Designing a minibinder for osmotically-inducible lipoprotein E

The target is osmotically-inducible lipoprotein E from Enterobacterales, or possibly one domain of it, and the binder is a helical protein of 78 residues.

Target sequence: MRYTPFIIVPLLSACSFSFMKFDNDPLVQATYATNATKSSVIAAGGKPDSEMNVPEINGTCINYTLKKDAETMPFYVAFDENGNRKHYGYISCQQARAKGVFSQ

Starting binder: HPLSEAEILAAAIREFLKKHGDKNKKVKKALSKYKESELESMSDEEADELAQDLLADFNPEQQQEFMKLLKKLEKENQ

Predicted complex (target, then binder):
């Protein structure tokens, strides 16, 4: 008969966004560089998990899985036909395509 | 008084709109749809996911600026 409408709402505490811990990852830092290229990103991050064509920019998109401690985070980098970085984010290439990132 | 991730995100959106909204129609359009009261009522997990999705909508220069702003606000929150 009794219910407890006072389910505990967690108290606010100091927090950090999950992707922030990967900010110092060499792959991420190489991707942040103003003149980032496919070769410089792969030199920093090694072999991508996968790659797909991105006809919208006449280019490619590579997927990585960032790892730190026991946590993982998807990370994609997209390049134009000249190998210049055009997009990146903490999602997969497939998710970026689904969001319309490459058709902007 | 520490802020939640949702409150930090709301503050970052407000500052980014203030700085760029008049000069950049894409930024204004992307960020203007978020009502502050709705943002601040989100869980930390929802705010984290929204921040990831929002970053994916920015070009690289905007992404770096927004990341820097989030980091600044997190540091000030300590």
């Amino acid at each position: 008969m009794r219910y407890t409408p006072f389910i505990i709402v967690p108290l606010l505490s100091a927090c950090s966004f999950s992707f922030m811990k990967f900010d110092n990852d060499p792959l991420v830092q190489a991707t942040y560089a103003t003149n980032a290229t496919k070769s410089s990103v792969i030199a920093a991050g090694g072999k991508p998990d996968s790659e797909m064509n991105v006809p919208e920019i006449n280019g490619t998109c590579i997927n990585y899985t960032l790892k730190k401690d026991a946590e993982t985070m998807p990370f994609y980098v997209a390049f134009d036909e000249n190998g210049n970085r055009k997009h990146y984010g903490y999602i997969s290439c497939q998710q970026a395509r689904a969001k319309g990132v490459f058709s902007q | 008084h520490p802020l939640s991730e949702a409150e930090i995100l709301a503050a970052a959106i407000r500052e980014f709109l203030k700085k760029h909204g008049d000069k950049n129609k894409k930024v204004k359009k992307a960020l203007s749809k978020y009502k502050e009261s709705e943002l601040e009522s989100m869980s930390d997990e929802e705010a984290d996911e929204l921040a990831q999705d929002l970053l994916a909508d920015f070009n690289p220069e905007q992404q770096q600026e927004f990341m820097k702003l989030l980091k600044k606000l997190e540091k000030e929150n300590q």

The site combines a largely hydrophobic stretch of the target, C15 to M20, with nearby D23 and Y32, the strand around Y88 and the region around K99. All structures and binding outcomes here are computational predictions, with no experimental measurement behind them. Each round alters the working design, the best binder so far, and is compared with it. Swap positions belong to the binder, while names such as F17 refer to the target unless marked otherwise.

1. What happens with E to W at position 7 and L to P at position 70? The glutamate has no steady target contact, while the leucine in helix 5 rests against F17, F19 and M20. The pair is predicted to be severely damaging and is dropped. No reliable bound arrangement emerges. Proline probably disrupts the helix while removing a hydrophobic contact, though the tryptophan may contribute.

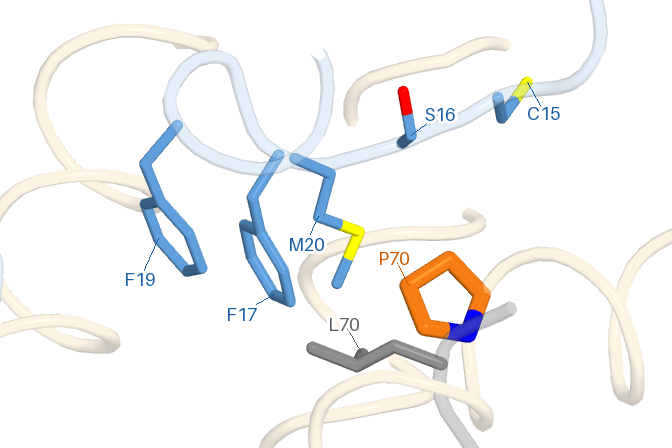
L to P at binder position 70, near target F17, F19 and M20, with the old side chain gray, the new one orange and target residues blue. Throughout, dashed lines are the polar contacts of just the one model drawn; only those that persist from model to model count as bonds in the text.

2. How do E to L at position 5 and Q to R at position 52 fare? The glutamate in helix 1 lies along C15, S16 and F17, and the glutamine in helix 4 hydrogen-bonds to S18 and touches F19. The result is a better predicted binder and becomes the working design. Leucine keeps the same neighbors, while arginine gives up S18 and extends across F19, M73 and Y90. That wider reach may help, as may removing an acid beside F17.

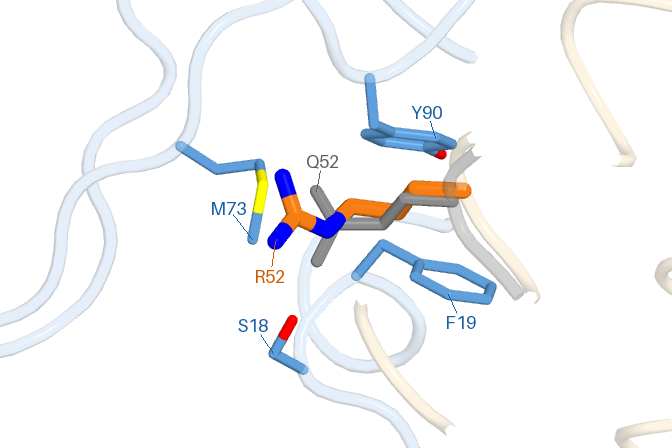
Q to R at binder position 52, with target S18, F19, M73 and Y90.

3. What follows from D to I at position 53 and D to L at position 57? Both aspartates in helix 4 meet K99, the first with a backbone hydrogen bond and the second with a salt bridge. The swaps are predicted to be advantageous and are carried forward. Isoleucine stays against K99, leucine finds V101, and binder K26 gains hydrogen bonds to the backbone of V101 and S103. Nonpolar contact seems to hold the target's tail better than the salt bridge does.

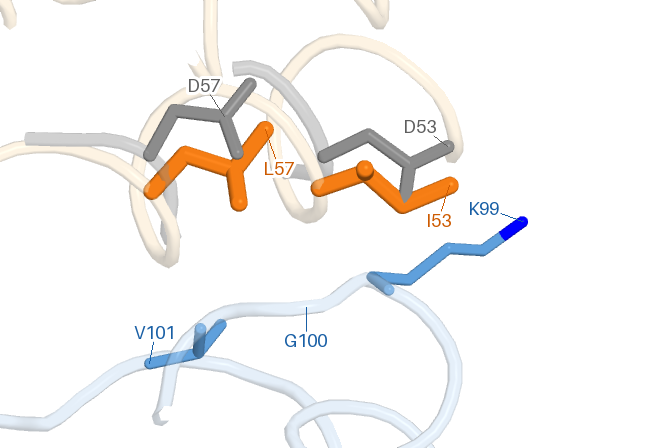
D to I at binder position 53 and D to L at 57, with target K99, G100 and V101.

4. What about L to A at position 5 with A to Q at position 56? The leucine covers C15, S16 and F17, and the alanine in helix 4 sits against I91. This version scores below the working design and is set aside. Position 5 loses C15. Glutamine reaches Y76, V101 and Q104, but binder K26 and L57 lose contacts with the tail, so the larger residue may be displacing it.

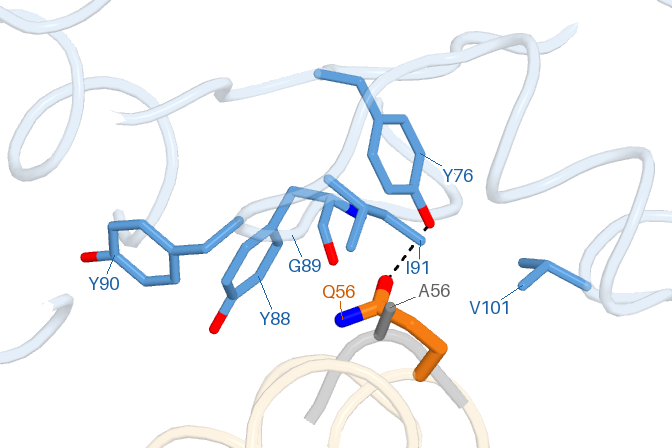
A to Q at binder position 56, with target Y76, I91 and V101.

5. How does L to A at position 5 do alongside R to M at position 52? The leucine spans C15 to F17, while the arginine lies across F19, M73 and Y90 and, in the current model, hydrogen-bonds to the Y90 backbone. The combination is predicted to be harmful and is not kept. Alanine again misses C15, and methionine retains the arginine's neighbors without its hydrogen bond. Either loss could matter.

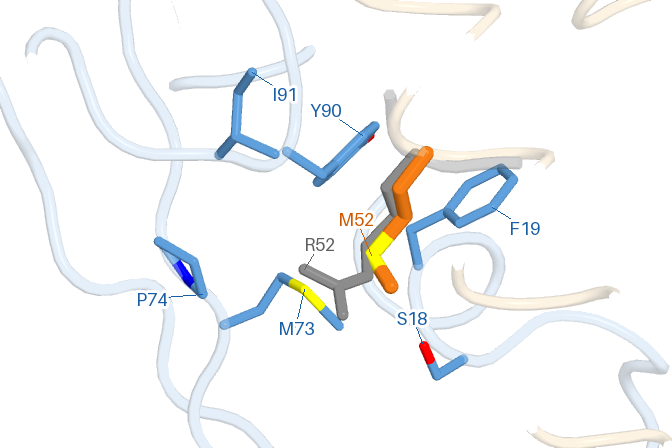
R to M at binder position 52, with target F19, M73 and Y90.

6. What comes of K to S at position 35 and F to M at position 58? Both sit in binder loops without steady target contact. Together they are predicted to be helpful, and they enter the working design. Neither new residue engages the target, so the contacts leave the gain unexplained.

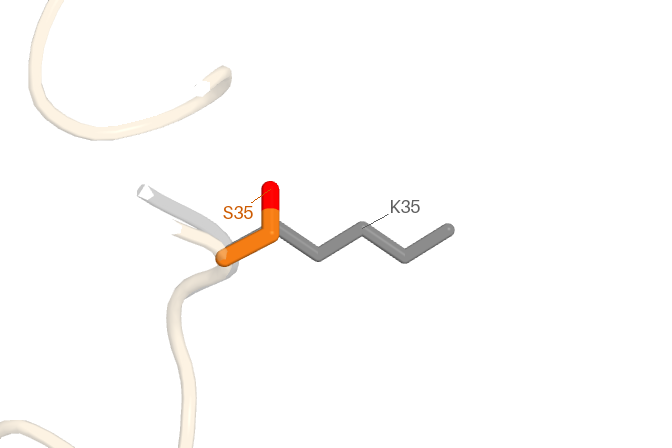
K to S at binder position 35, with no target residue close enough to draw.

7. What is the effect of D to L at position 48 and A to V at position 56? The aspartate in helix 4 hydrogen-bonds to the side chain and backbone of S18, and the alanine touches I91. The outcome is a far poorer predicted binder, which is discarded. The complex no longer has a dependable modelled arrangement. Leucine's side chain cannot hydrogen-bond to S18, and branched valine may crowd its surroundings.

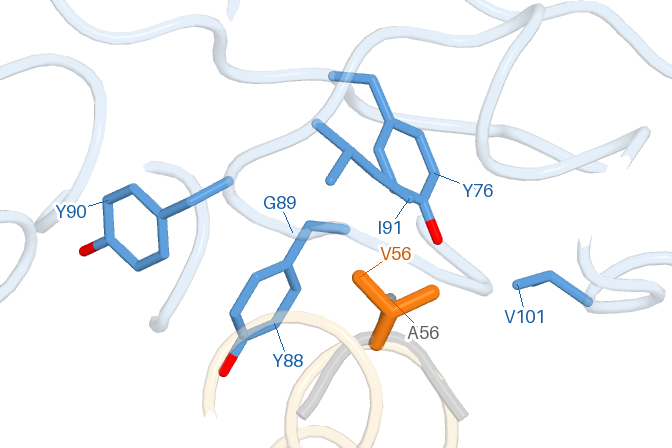
A to V at binder position 56, with target Y76, Y88 and I91.

8. Where do R to E at position 52 and P to D at position 60 lead? The arginine contacts F19, M73 and Y90, and the proline in helix 5 leans on R85 and Y88. The variant scores far below the working design, which stays unchanged. Glutamate bonds to S18 but loses M73 and Y90, while aspartate forms a salt bridge with R85 and a hydrogen bond with Y88. These polar links apparently cannot replace the arginine's reach, the proline's rigidity, or both.

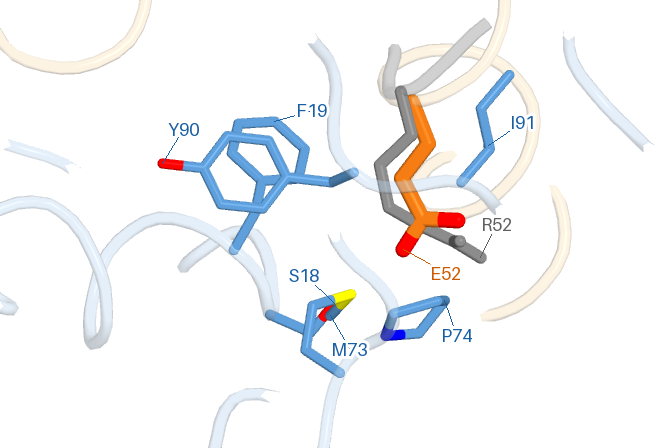
R to E at binder position 52, with target S18, F19, M73 and Y90.

9. What happens after L to M at position 3 and H to L at position 20? The leucine, in a loop, only grazes C15, and the histidine in helix 1 has no steady target partner. The pair is predicted to be harmless but brings no clear gain, so it is left out. Methionine also just brushes C15 and the new leucine makes no lasting contact, as expected of peripheral positions.

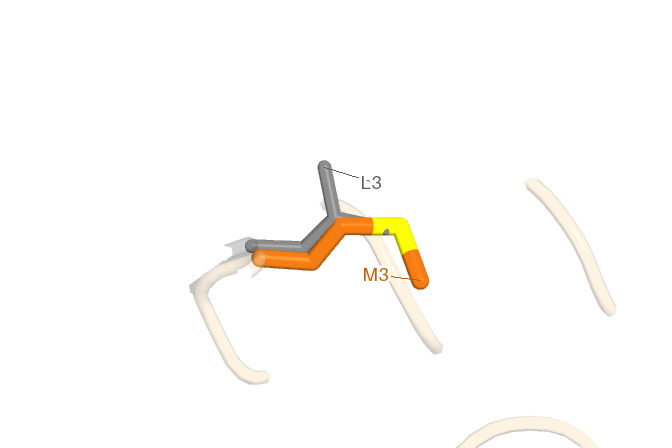
L to M at binder position 3, with no target residue near enough to show.

10. How do L to F at position 57 and M to T at position 67 perform? The leucine touches V101, and the methionine in helix 5 spans F19, M20 and D23. These swaps are predicted to be damaging and are passed over. Phenylalanine spreads across K99, G100 and V101, but binder K26 loses a bond to G100, and threonine reaches only M20. The shorter residue may leave F19 poorly covered, or the ring may shift the tail.

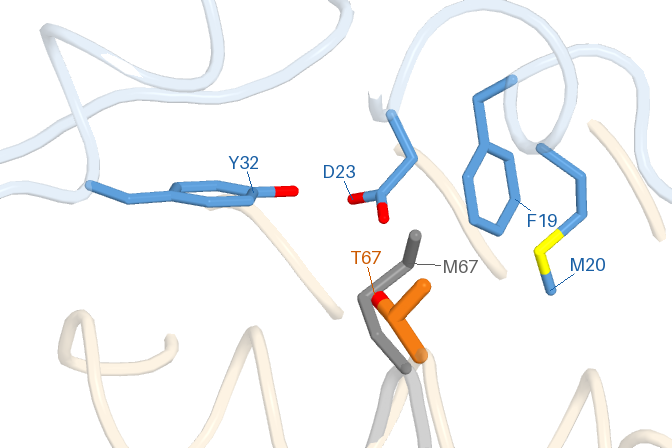
M to T at binder position 67, with target F19, M20 and D23.

11. What about L to F at position 5 with L to A at position 57? The first leucine meets C15, S16 and F17, and the second V101. The design is a poorer predicted binder and goes no further. Phenylalanine finds no additional partners, alanine loses steady target contact, and binder K26 lets go of G100. A looser hold on the tail is plausible, though the ring could also fit less well.

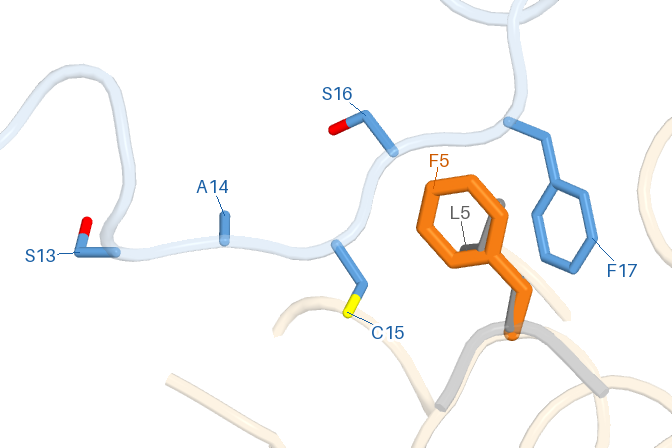
L to F at binder position 5, with target C15, S16 and F17.

12. What results from D to N at position 48 and L to Y at position 70? The aspartate bonds to S18, and the leucine nestles among F17, F19 and M20. This pairing scores below the working design and is dropped. Asparagine preserves the S18 bonds, while tyrosine bonds to the backbone of C15 and F17 but leaves F19. Binder L57 also loses V101. A polar ring may suit the hydrophobic cluster poorly, although the missing charge at position 48 could count too.

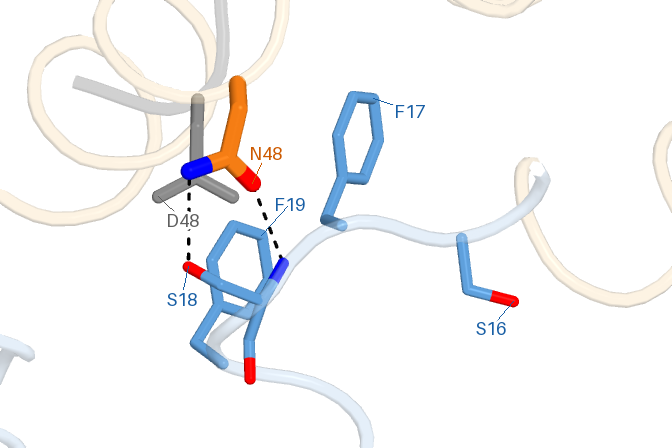
D to N at binder position 48, with target F17, S18 and F19.

13. How do L to K at position 5 and E to V at position 74 compare with the working design? The leucine lies along C15 to F17, and the glutamate in helix 5 touches F17 and M20 and bonds to the F17 backbone. The swaps are predicted to be tolerated, with no clear advantage, and are not adopted. Lysine still touches F17 and bonds to the S16 backbone, while valine meets S16, F17 and M20. Both positions seem to accept polar or nonpolar contact.

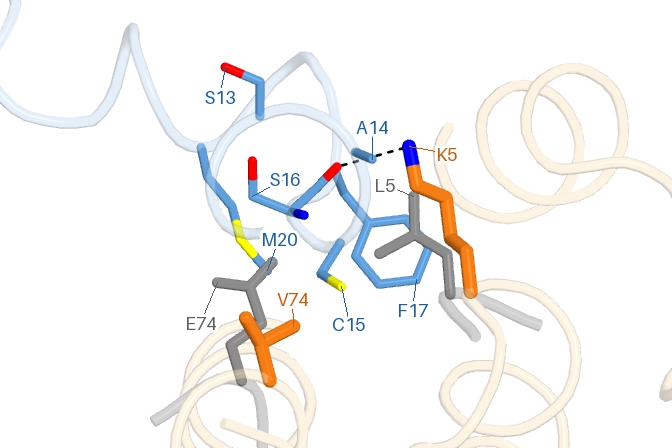
L to K at binder position 5 and E to V at 74, with target S16, F17 and M20.

14. What do A to V at position 56 and L to A at position 57 bring? The alanine touches I91 and the leucine V101. The change is predicted to be harmful and is set aside. Valine contacts both I91 and V101, but position 57 comes away from the target and binder R52 loses M73. Moving bulk to position 56 may disturb the seating of helix 4. The complex keeps a defined arrangement, hinting that the swap at position 48 contributes to the larger loss in round 7.

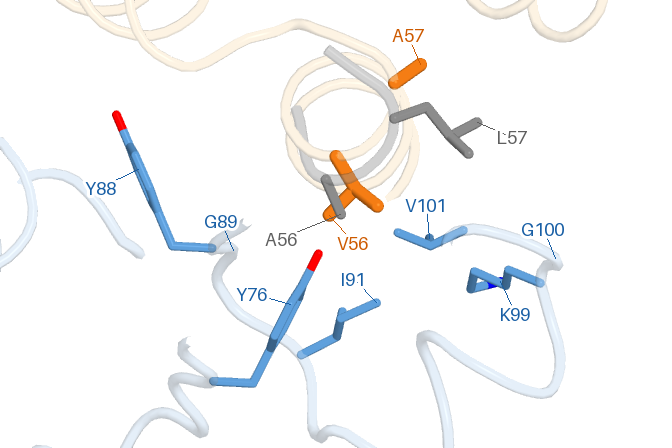
A to V at binder position 56 and L to A at 57, with target I91, K99 and V101.

15. What follows from L to M at position 55 and E to L at position 74? The leucine in helix 4 touches F19, while the glutamate meets F17 and M20. The variant scores about level with the working design, which is retained. Methionine keeps F19, and the new leucine covers S16, F17 and M20. As in round 13, nonpolar contact may offset the lost bond to the F17 backbone.

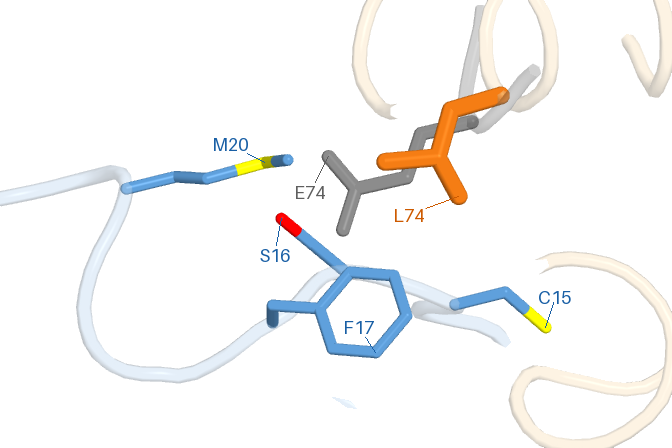
E to L at binder position 74, with target S16, F17 and M20.

16. How does A to L at both position 47 and position 56 turn out? In helix 4, the first alanine skims F17 and the second rests on I91. The pair is predicted to be highly damaging and is discarded. Position 47 still hardly reaches F17. Position 56 adds Y76 and V101, but binder K26 loses bonds to G100 and V101, and binder I8 loses F17. As in round 4, bulk at position 56 may displace the tail.

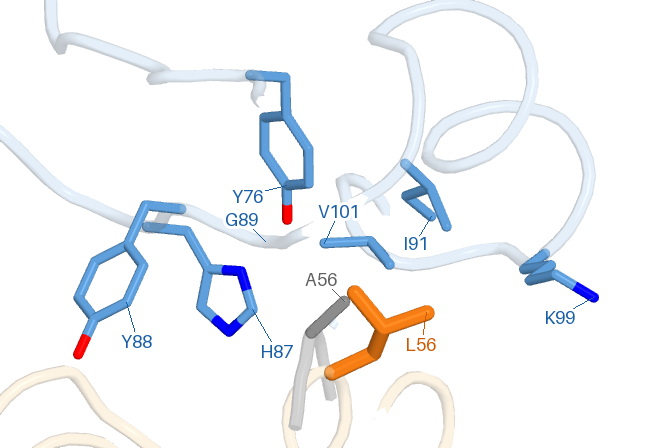
A to L at binder position 56, with target Y76, I91 and V101.

17. What happens with L to F at position 5 and Q to E at position 64? The leucine spans C15 to F17, and the glutamine in helix 5 touches Y32 and hydrogen-bonds to Y88. A poorer predicted binder results, and it is not kept. Phenylalanine again has the same partners, while glutamate holds neither tyrosine. Losing the amide's hydrogen-bond donor may explain this, though the ring could share responsibility.

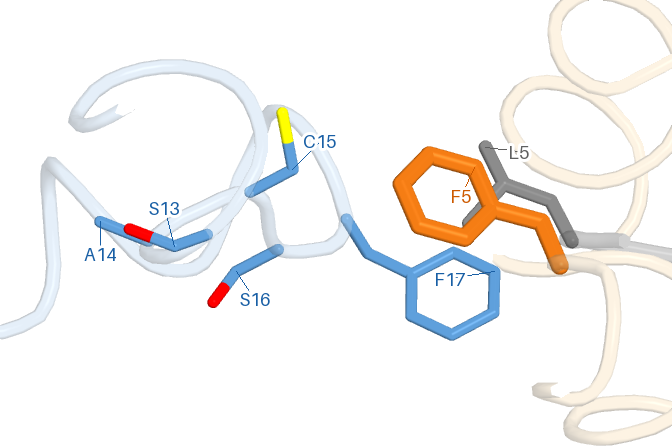
L to F at binder position 5, beside target C15, S16 and F17.

18. What comes of A to T at position 47 and A to G at position 51? The first alanine is at the fringe of F17, and the second, also in helix 4, touches F17 and F19. The swaps are predicted to be neutral and are left out. Threonine makes firmer contact with F17, while glycine only brushes F19, so the gain and loss may cancel.

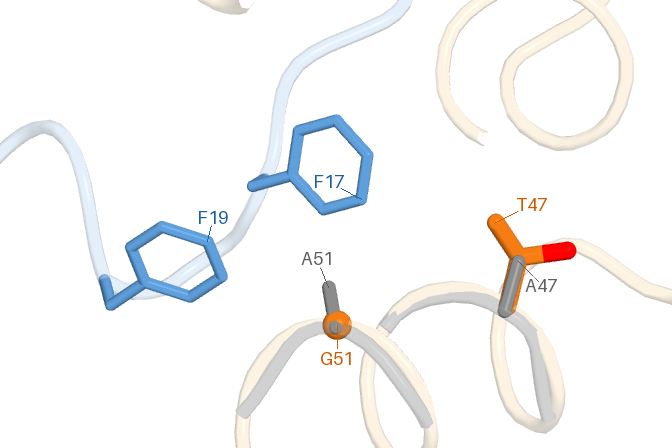
A to T at binder position 47 and A to G at 51, with target F17 and F19.

The best design overall comes from round 6 and is a far better predicted binder than the start, with a confidently modelled interface. It carries E to L at position 5, K to S at 35, Q to R at 52, D to I at 53, D to L at 57 and F to M at 58.

Final binder: HPLSLAEILAAAIREFLKKHGDKNKKVKKALSKYSESELESMSDEEADELARILLALMNPEQQQEFMKLLKKLEKENQ

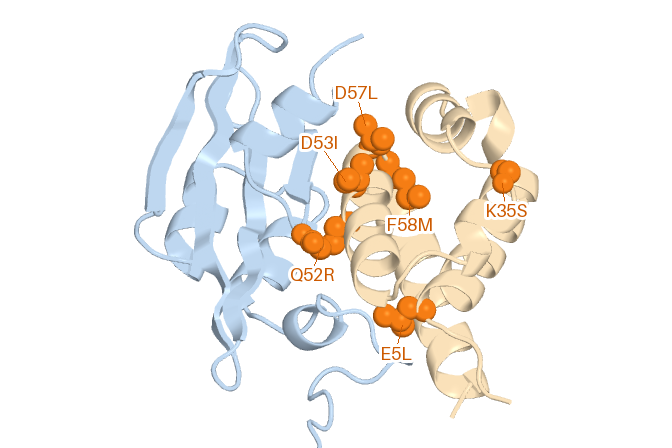
The whole final complex, with the target pale blue, the binder pale orange and side chains that differ from the start as orange spheres.

What does this target want from a binder? Because the swaps come in pairs, each preference is an inference. The predictions favor nonpolar cover for F17, F19 and M20, supplied by binder L5, I8, L9, A51, L55, M67 and L70. Around it they favor aspartate at position 48 for S18, arginine at 52 for M73 and Y90, proline at 60 against R85 and Y88, glutamines at 63 and 64 for Y88 and Y32, and lysine at 71 for D23. At the target's tail they favor aliphatic residues over acids at positions 53 and 57, with binder K26 bonding to the backbone. Serine at 35 and methionine at 58 are favored together, for reasons the contacts do not reveal.

Position 74 appears permissive, and position 5 accepts lysine in one pairing, though designs with alanine or phenylalanine there score lower. The predictions argue against enlarging the alanine at 56, alanine or phenylalanine at 57, threonine at 67, proline or tyrosine at 70, and acids at 52, 60 or 64. Above all, they favor preserving the hydrophobic core and the hold on the tail over simply adding contacts.